# Designing a minibinder for stage 0 sporulation protein F

The target is stage 0 sporulation protein F, a two-component response regulator from Bacillota. The binding site spans helices and neighboring loops, where hydrophobic side chains lie among charged ones.

Target sequence: MSEKVLIVDDQFGIRVLLKEVFEKDGYETYDASNGKLALELIEEKQPDLILLDMKIPGMDGLEILREIRNRDLNVNVIMMTAYGELEMINEAKKLGAIAHFAKPFDIDEVRRKIRTFFDS

The starting binder, 83 residues long: MTRELRRAKKDVKAIKRLWRFLVRKAGNNYELLKEALVKIYRLLLKALEKYKGDPQASAFLNREIDEFKKDAGKTLKKVLAAQ

The binder meets this site with its second and third helices. Every structure and binding effect described here is computed, not measured.

## Helix 2 and the target's hydrophobic surface

Before I order a binder with K34I and Y41Q, does this pair hurt binding?

Prediction: Yes, modelled binding suffers badly. In the starting binder, Lys34 rests against target Val16 and forms a salt bridge with Glu20. Binder Tyr41 contacts target Leu17, Phe105 and Ile107 and hydrogen-bonds to the Phe105 backbone. The mutant cannot be placed reliably, and either mutation could be responsible.

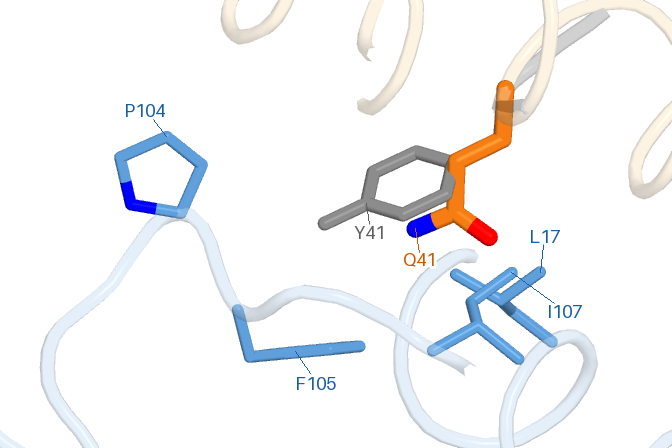
Y41Q overlaid on the earlier pose, with the old side chain gray, the new one orange, and target Leu17, Phe105 and Ile107 blue. Dashes in these pictures mark polar contacts in a single prediction; the discussion ignores those that don't recur across predictions.

Does the L37V mutant gain or lose affinity compared with the starting design?

Prediction: It loses computed affinity. Binder Leu37 lies against target Val16 and Leu17, whereas valine only grazes Leu17. The shorter side chain probably cannot span the gap.

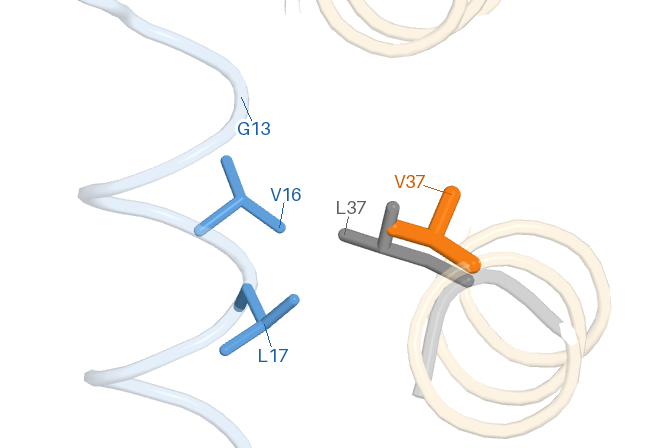
L37V beside target Gly13, Val16 and Leu17.

Is binding preserved, improved or reduced following L45I?

Prediction: Greatly improved, and this mutant becomes the current lead. Binder Leu45 only skims the target from Pro104 to Ile107, while isoleucine settles against Pro104 and Asp106. The two side chains are the same size, so the gain probably comes from a better-fitting shape.

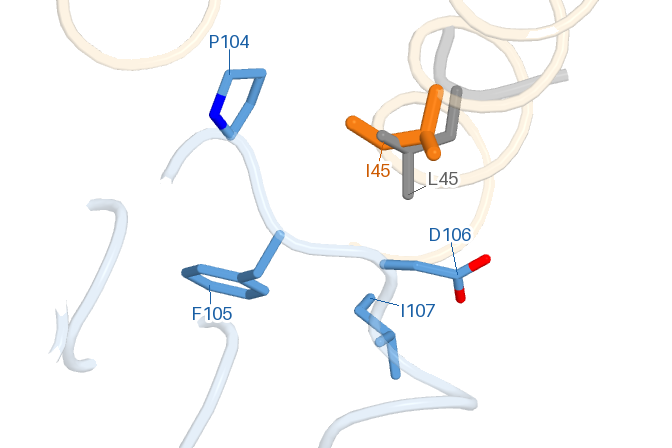
L45I beside target Pro104, Phe105, Asp106 and Ile107.

True or false: V38A with L76F would cost the current lead some binding.

Prediction: True, the expected loss is large, and no dependable binding position emerges. Binder Val38 nestles among target Leu17, Glu20 and Val21, while Leu76 on helix 3 meets target Phe12 and Val16. Alanine may leave a hollow, or phenylalanine may crowd its neighbors.

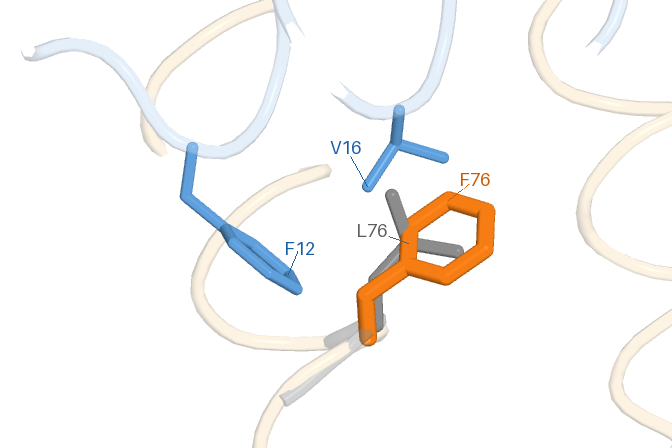
L76F near target Phe12 and Val16.

If K34M and I65F were made, would the binder be stronger or weaker?

Prediction: Much weaker, with the modelled complex left uncertain. Methionine cannot form the salt bridge between binder Lys34 and target Glu20. On helix 3, phenylalanine adds bulk where Ile65 meets target Pro104. Either change could explain the decline.

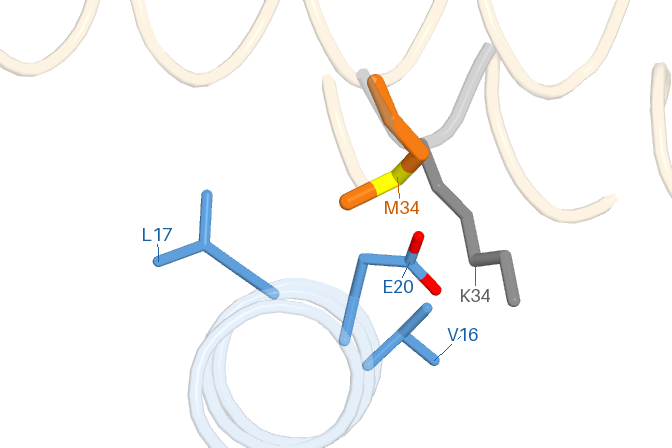
K34M near target Val16, Leu17 and Glu20.

K34N plus R42W: good idea or bad idea for binding?

Prediction: Bad idea; computed binding drops sharply, and the binder's placement becomes unclear. Binder Lys34 pairs with target Glu20, while binder Arg42 pairs with target Asp108 and leans on Ile107. Both replacements are uncharged, so losing these salt bridges is a plausible cause.

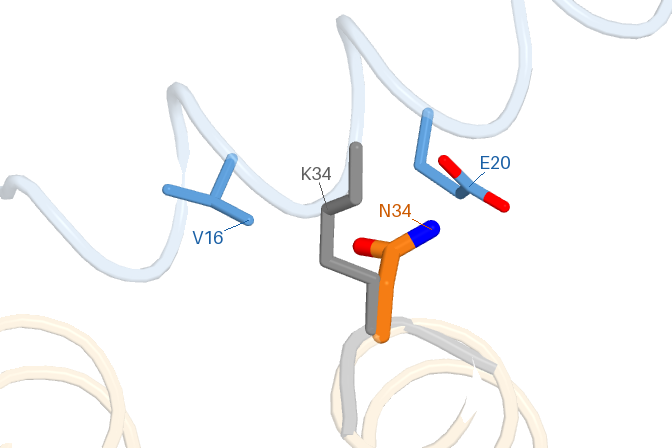
K34N overlaid on the earlier pose, near target Val16 and Glu20.

Before L37H goes on the order sheet, does it hurt binding?

Prediction: Yes, severely, and the model finds no convincing way to seat the binder. A polar histidine ring probably suits target Val16 and Leu17 poorly. Together with L37V, this suggests that binder position 37 needs both reach and hydrophobicity.

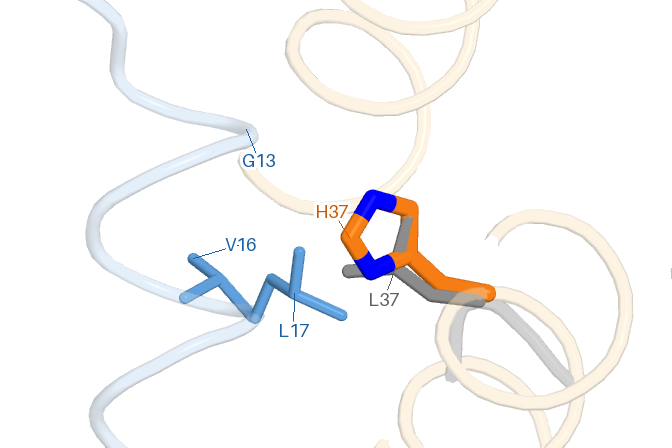
L37H overlaid on the earlier pose, beside target Gly13, Val16 and Leu17.

## Both binder helices and the charged rim

Does the mutant carrying Y41R and K69H gain or lose affinity?

Prediction: Neither; modelled affinity is conserved, and the current lead stays. Binder Arg41 keeps tyrosine's contacts, including the hydrogen bond to the target's Phe105 backbone, plausibly because it also combines a long body with a donor tip.

On helix 3, His69 keeps target Ile14, adds Leu17 and avoids lysine's like-charge encounter with target Lys103. Elsewhere, binder Asn62 gains contact with target Pro104, while binder Arg42 stops packing against target Ile107.

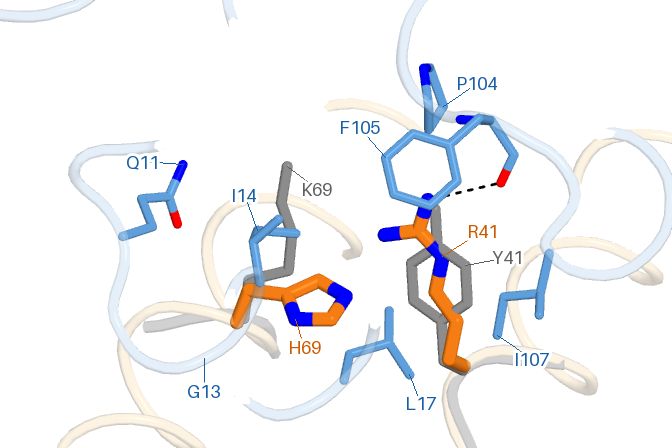
Y41R and K69H among target Ile14, Leu17, Phe105 and Ile107.

Is binding preserved, improved or reduced after R42N and K77I?

Prediction: Reduced. Binder Asn42 loses arginine's salt bridge to target Asp108 and scarcely reaches Ile107. On helix 3, Ile77 contacts target Phe12 just as lysine does. The contacts point toward position 42, although the pair does not isolate it.

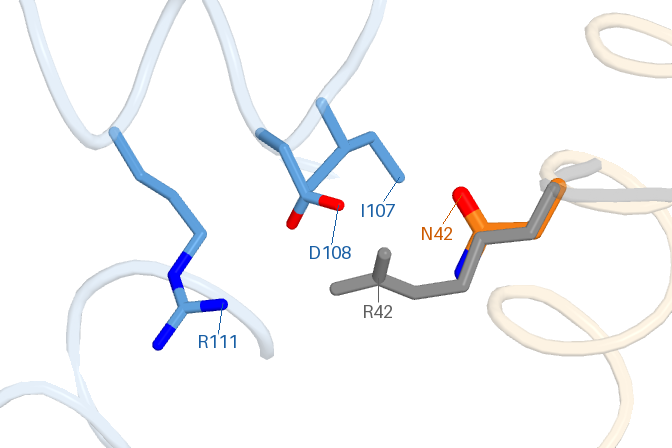
R42N near target Ile107, Asp108 and Arg111.

True or false: K34R with E49F would weaken binding.

Prediction: True, computed binding falls. Binder Arg34 keeps lysine's contacts with target Val16 and Glu20 and adds a salt bridge to Glu23. At position 49 on helix 2, neither glutamate nor phenylalanine steadily touches the target. The contacts do not explain this loss.

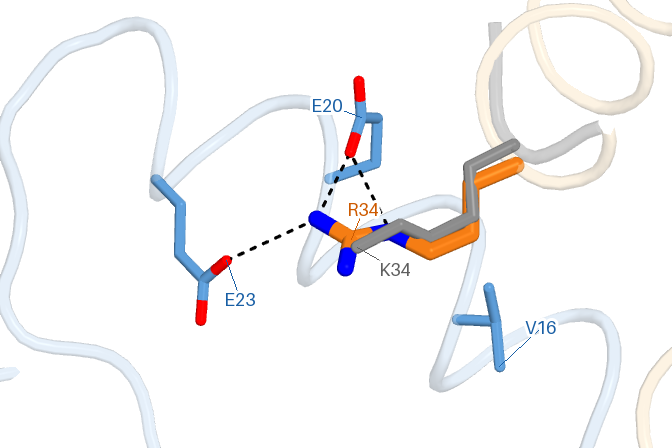
K34R near target Val16, Glu20 and Glu23.

## The target's Pro104 loop and its surroundings

With L48F and N62K, would you call the binder stronger or weaker?

Prediction: Stronger in the model, so both mutations join L45I in the current lead. On helix 2, Phe48 keeps leucine's contact with target Pro104. From helix 3, Lys62 presses against the same proline, which asparagine only brushes. The larger side chains may together enclose its ring more fully.

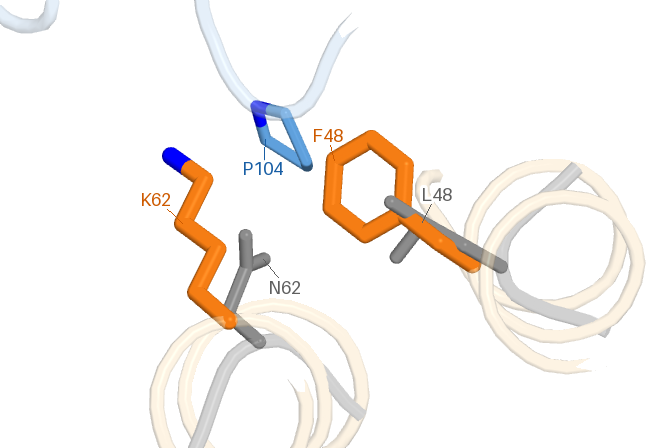
L48F and N62K around target Pro104.

E31A with I45A: good or bad for binding?

Prediction: Bad; expected affinity drops steeply. Alanine at binder position 31 removes a negative charge near target Glu20, but Ala45 gives up target Pro104 and Asp106. The binder shifts, its Lys34 leaving target Val16 and its Leu37 leaving both Val16 and Leu17. Lost support at position 45 is a likely cause, though E31A may contribute.

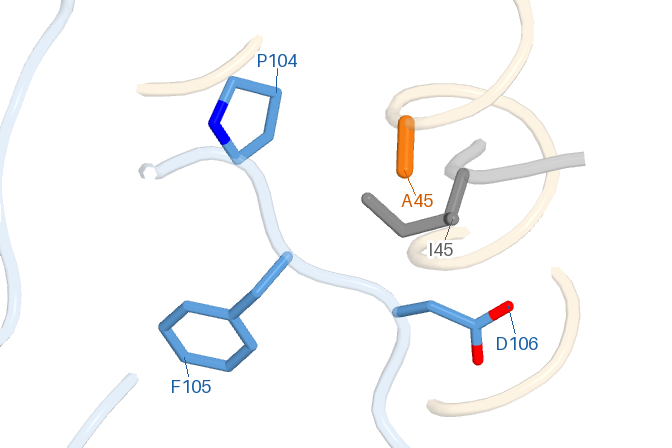
I45A beside target Pro104, Phe105 and Asp106.

Before I order E49K with K69L, would binding suffer?

Prediction: No, computed binding improves, and both mutations are carried forward. Binder Glu49 has no steady target partner, whereas Lys49 lies against target Asp106 and forms salt bridges with it and Glu109. Binder Leu69 keeps target Ile14 while removing a positive charge near target Lys103. Better charge matching at either position could account for the gain.

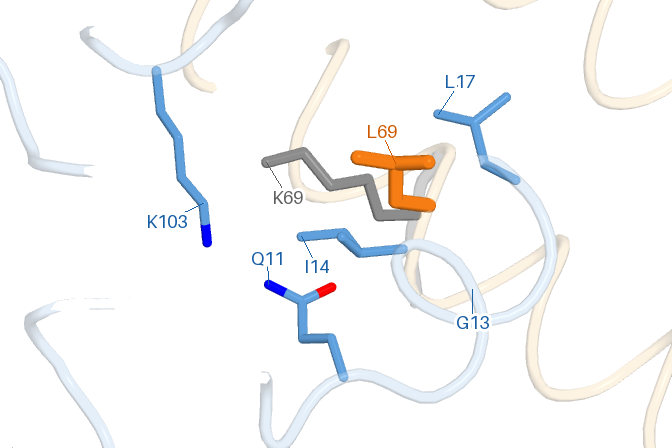
K69L near target Ile14, Leu17 and Lys103.

Does combining I45M and D66S gain or lose affinity against the current lead?

Prediction: Neither; expected affinity is about the same, and the pair is set aside. Binder Met45 keeps target Pro104 and Asp106 and adds Phe105. On helix 3, Ser66 drops aspartate's faint contact with target Gln11, while binder Lys49 loses its bridge to target Glu109. These changes may offset one another.

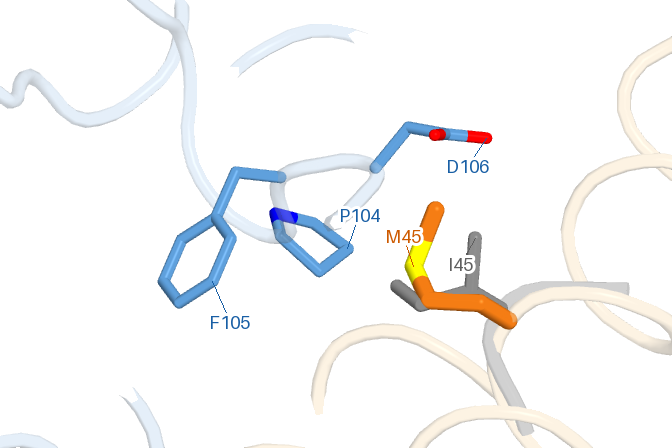
I45M beside target Pro104, Phe105 and Asp106.

Do K49A and K77E leave binding preserved, improved or reduced?

Prediction: Preserved, with the current lead unchanged. Binder Glu77 still lies against target Phe12, but Ala49 loses the bridges to target Asp106 and Glu109. Those bridges therefore look dispensable, unless K77E compensates for them.

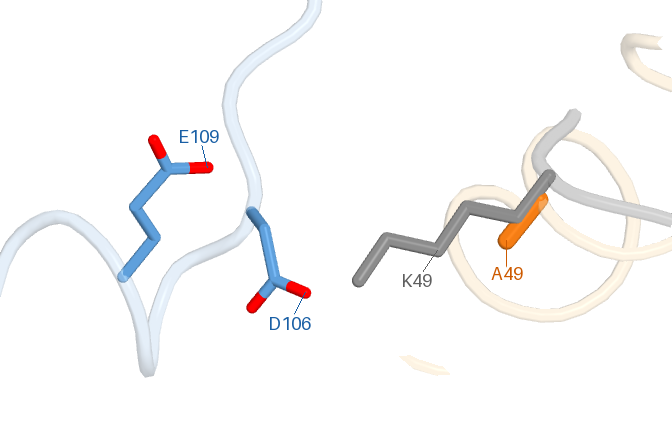
K49A near target Asp106 and Glu109.

True or false: I45W would cost the binder some of its hold.

Prediction: False; modelled binding is retained, though isoleucine stays in the current lead. Binder Trp45 covers target Pro104, Phe105 and Asp106 and hydrogen-bonds to the Phe105 backbone. Meanwhile, binder Lys49 loses target Asp106 and Glu109, perhaps cancelling any benefit.

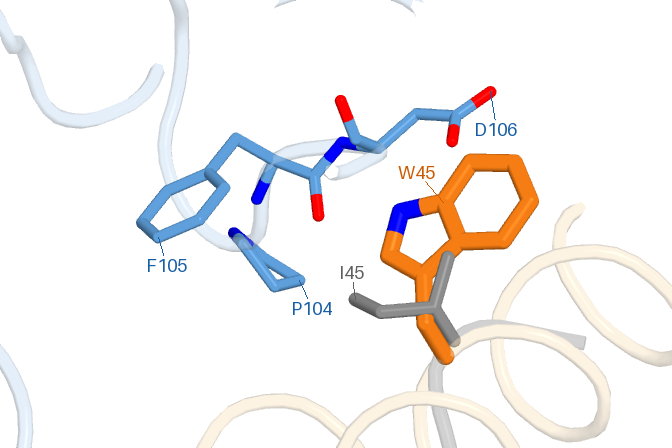
I45W beside target Pro104, Phe105 and Asp106.

Would F48I with K62M make a stronger or weaker binder?

Prediction: Neither; computed binding is comparable, and the pair is not kept. Both new side chains still contact target Pro104, although binder Lys49 loses its bridge to target Glu109. Covering the proline seems to require neither an aromatic ring nor a charge.

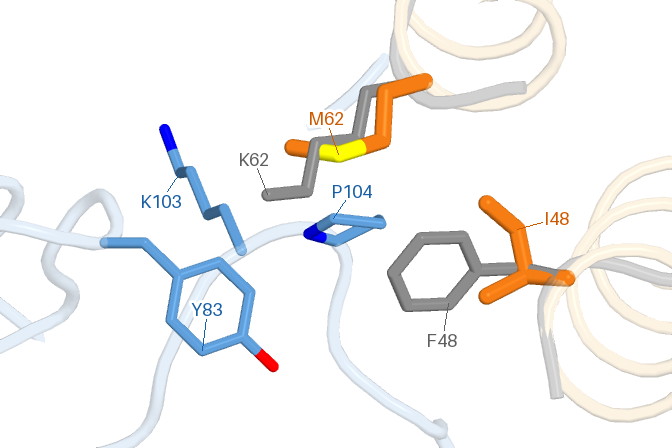
F48I and K62M near target Tyr83, Lys103 and Pro104.

## The polar edges

E35K plus D66T: good idea or bad idea?

Prediction: Neither, really. Modelled binding holds steady, and the current lead stands. Binder Glu35 only brushes target Glu20 and Lys24, and lysine brushes Glu20 alone. Binder Thr66 loses a faint contact with target Gln11. Both positions are probably too peripheral to matter much.

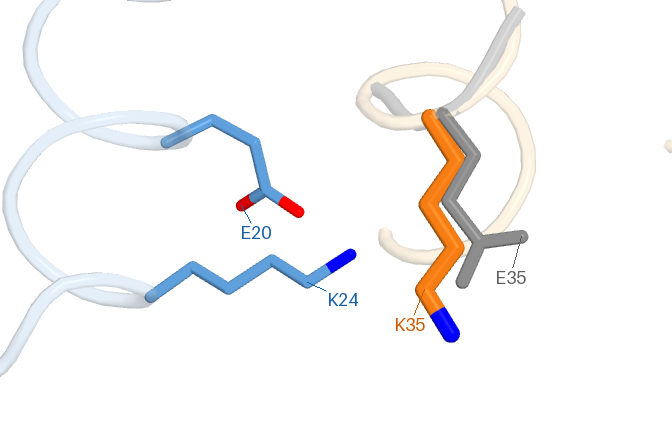
E35K near target Glu20 and Lys24.

## The whole interface

The best design in the series carries L45I, L48F, E49K, N62K and K69L. It is predicted to bind far better than the starting design, and its interface is modelled with confidence.

Final sequence: MTRELRRAKKDVKAIKRLWRFLVRKAGNNYELLKEALVKIYRLLIKAFKKYKGDPQASAFLKREIDEFLKDAGKTLKKVLAAQ

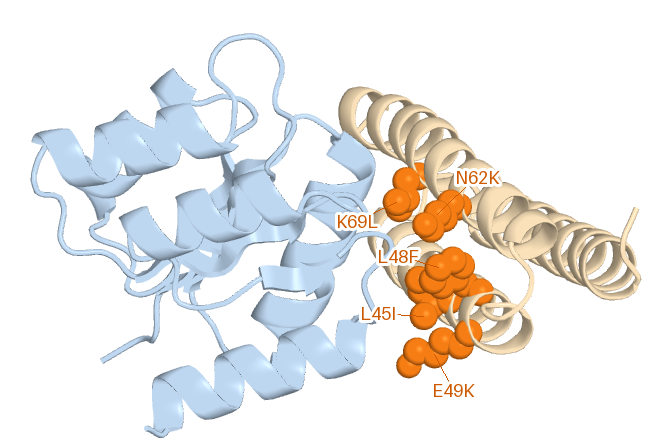
The final complex, with the target pale blue, the binder pale orange, and side chains that differ from the start as orange spheres.

What does this target want from a binder?

The predictions favor hydrophobic cover for target Val16, Leu17 and Val21, supplied by binder Leu37 and Val38. Binder position 41 appears to need a long hydrogen-bond donor that reaches the target's Phe105 backbone, such as tyrosine or arginine. On the flanks, the favored designs keep binder Lys34 and Arg42 paired with target Glu20 and Asp108, although neither is mutated alone.

At the target's loop, the predictions favor a side chain at binder position 45 that sits firmly against Pro104 and Asp106, as isoleucine, methionine and tryptophan do. Binder positions 48, 62 and 65 surround the proline with nonpolar surface. Binder Leu69 against target Ile14 is favored together with Lys49, whose salt bridges seem optional, while binder position 77 reaches target Phe12 with varied side chains.

The predictions argue against shortening binder Leu37 or making it polar, and against leucine at position 45. With less certainty, because the mutations come in pairs, they also discourage alanine at binder positions 38 and 45 and the replacement of Lys34 or Arg42.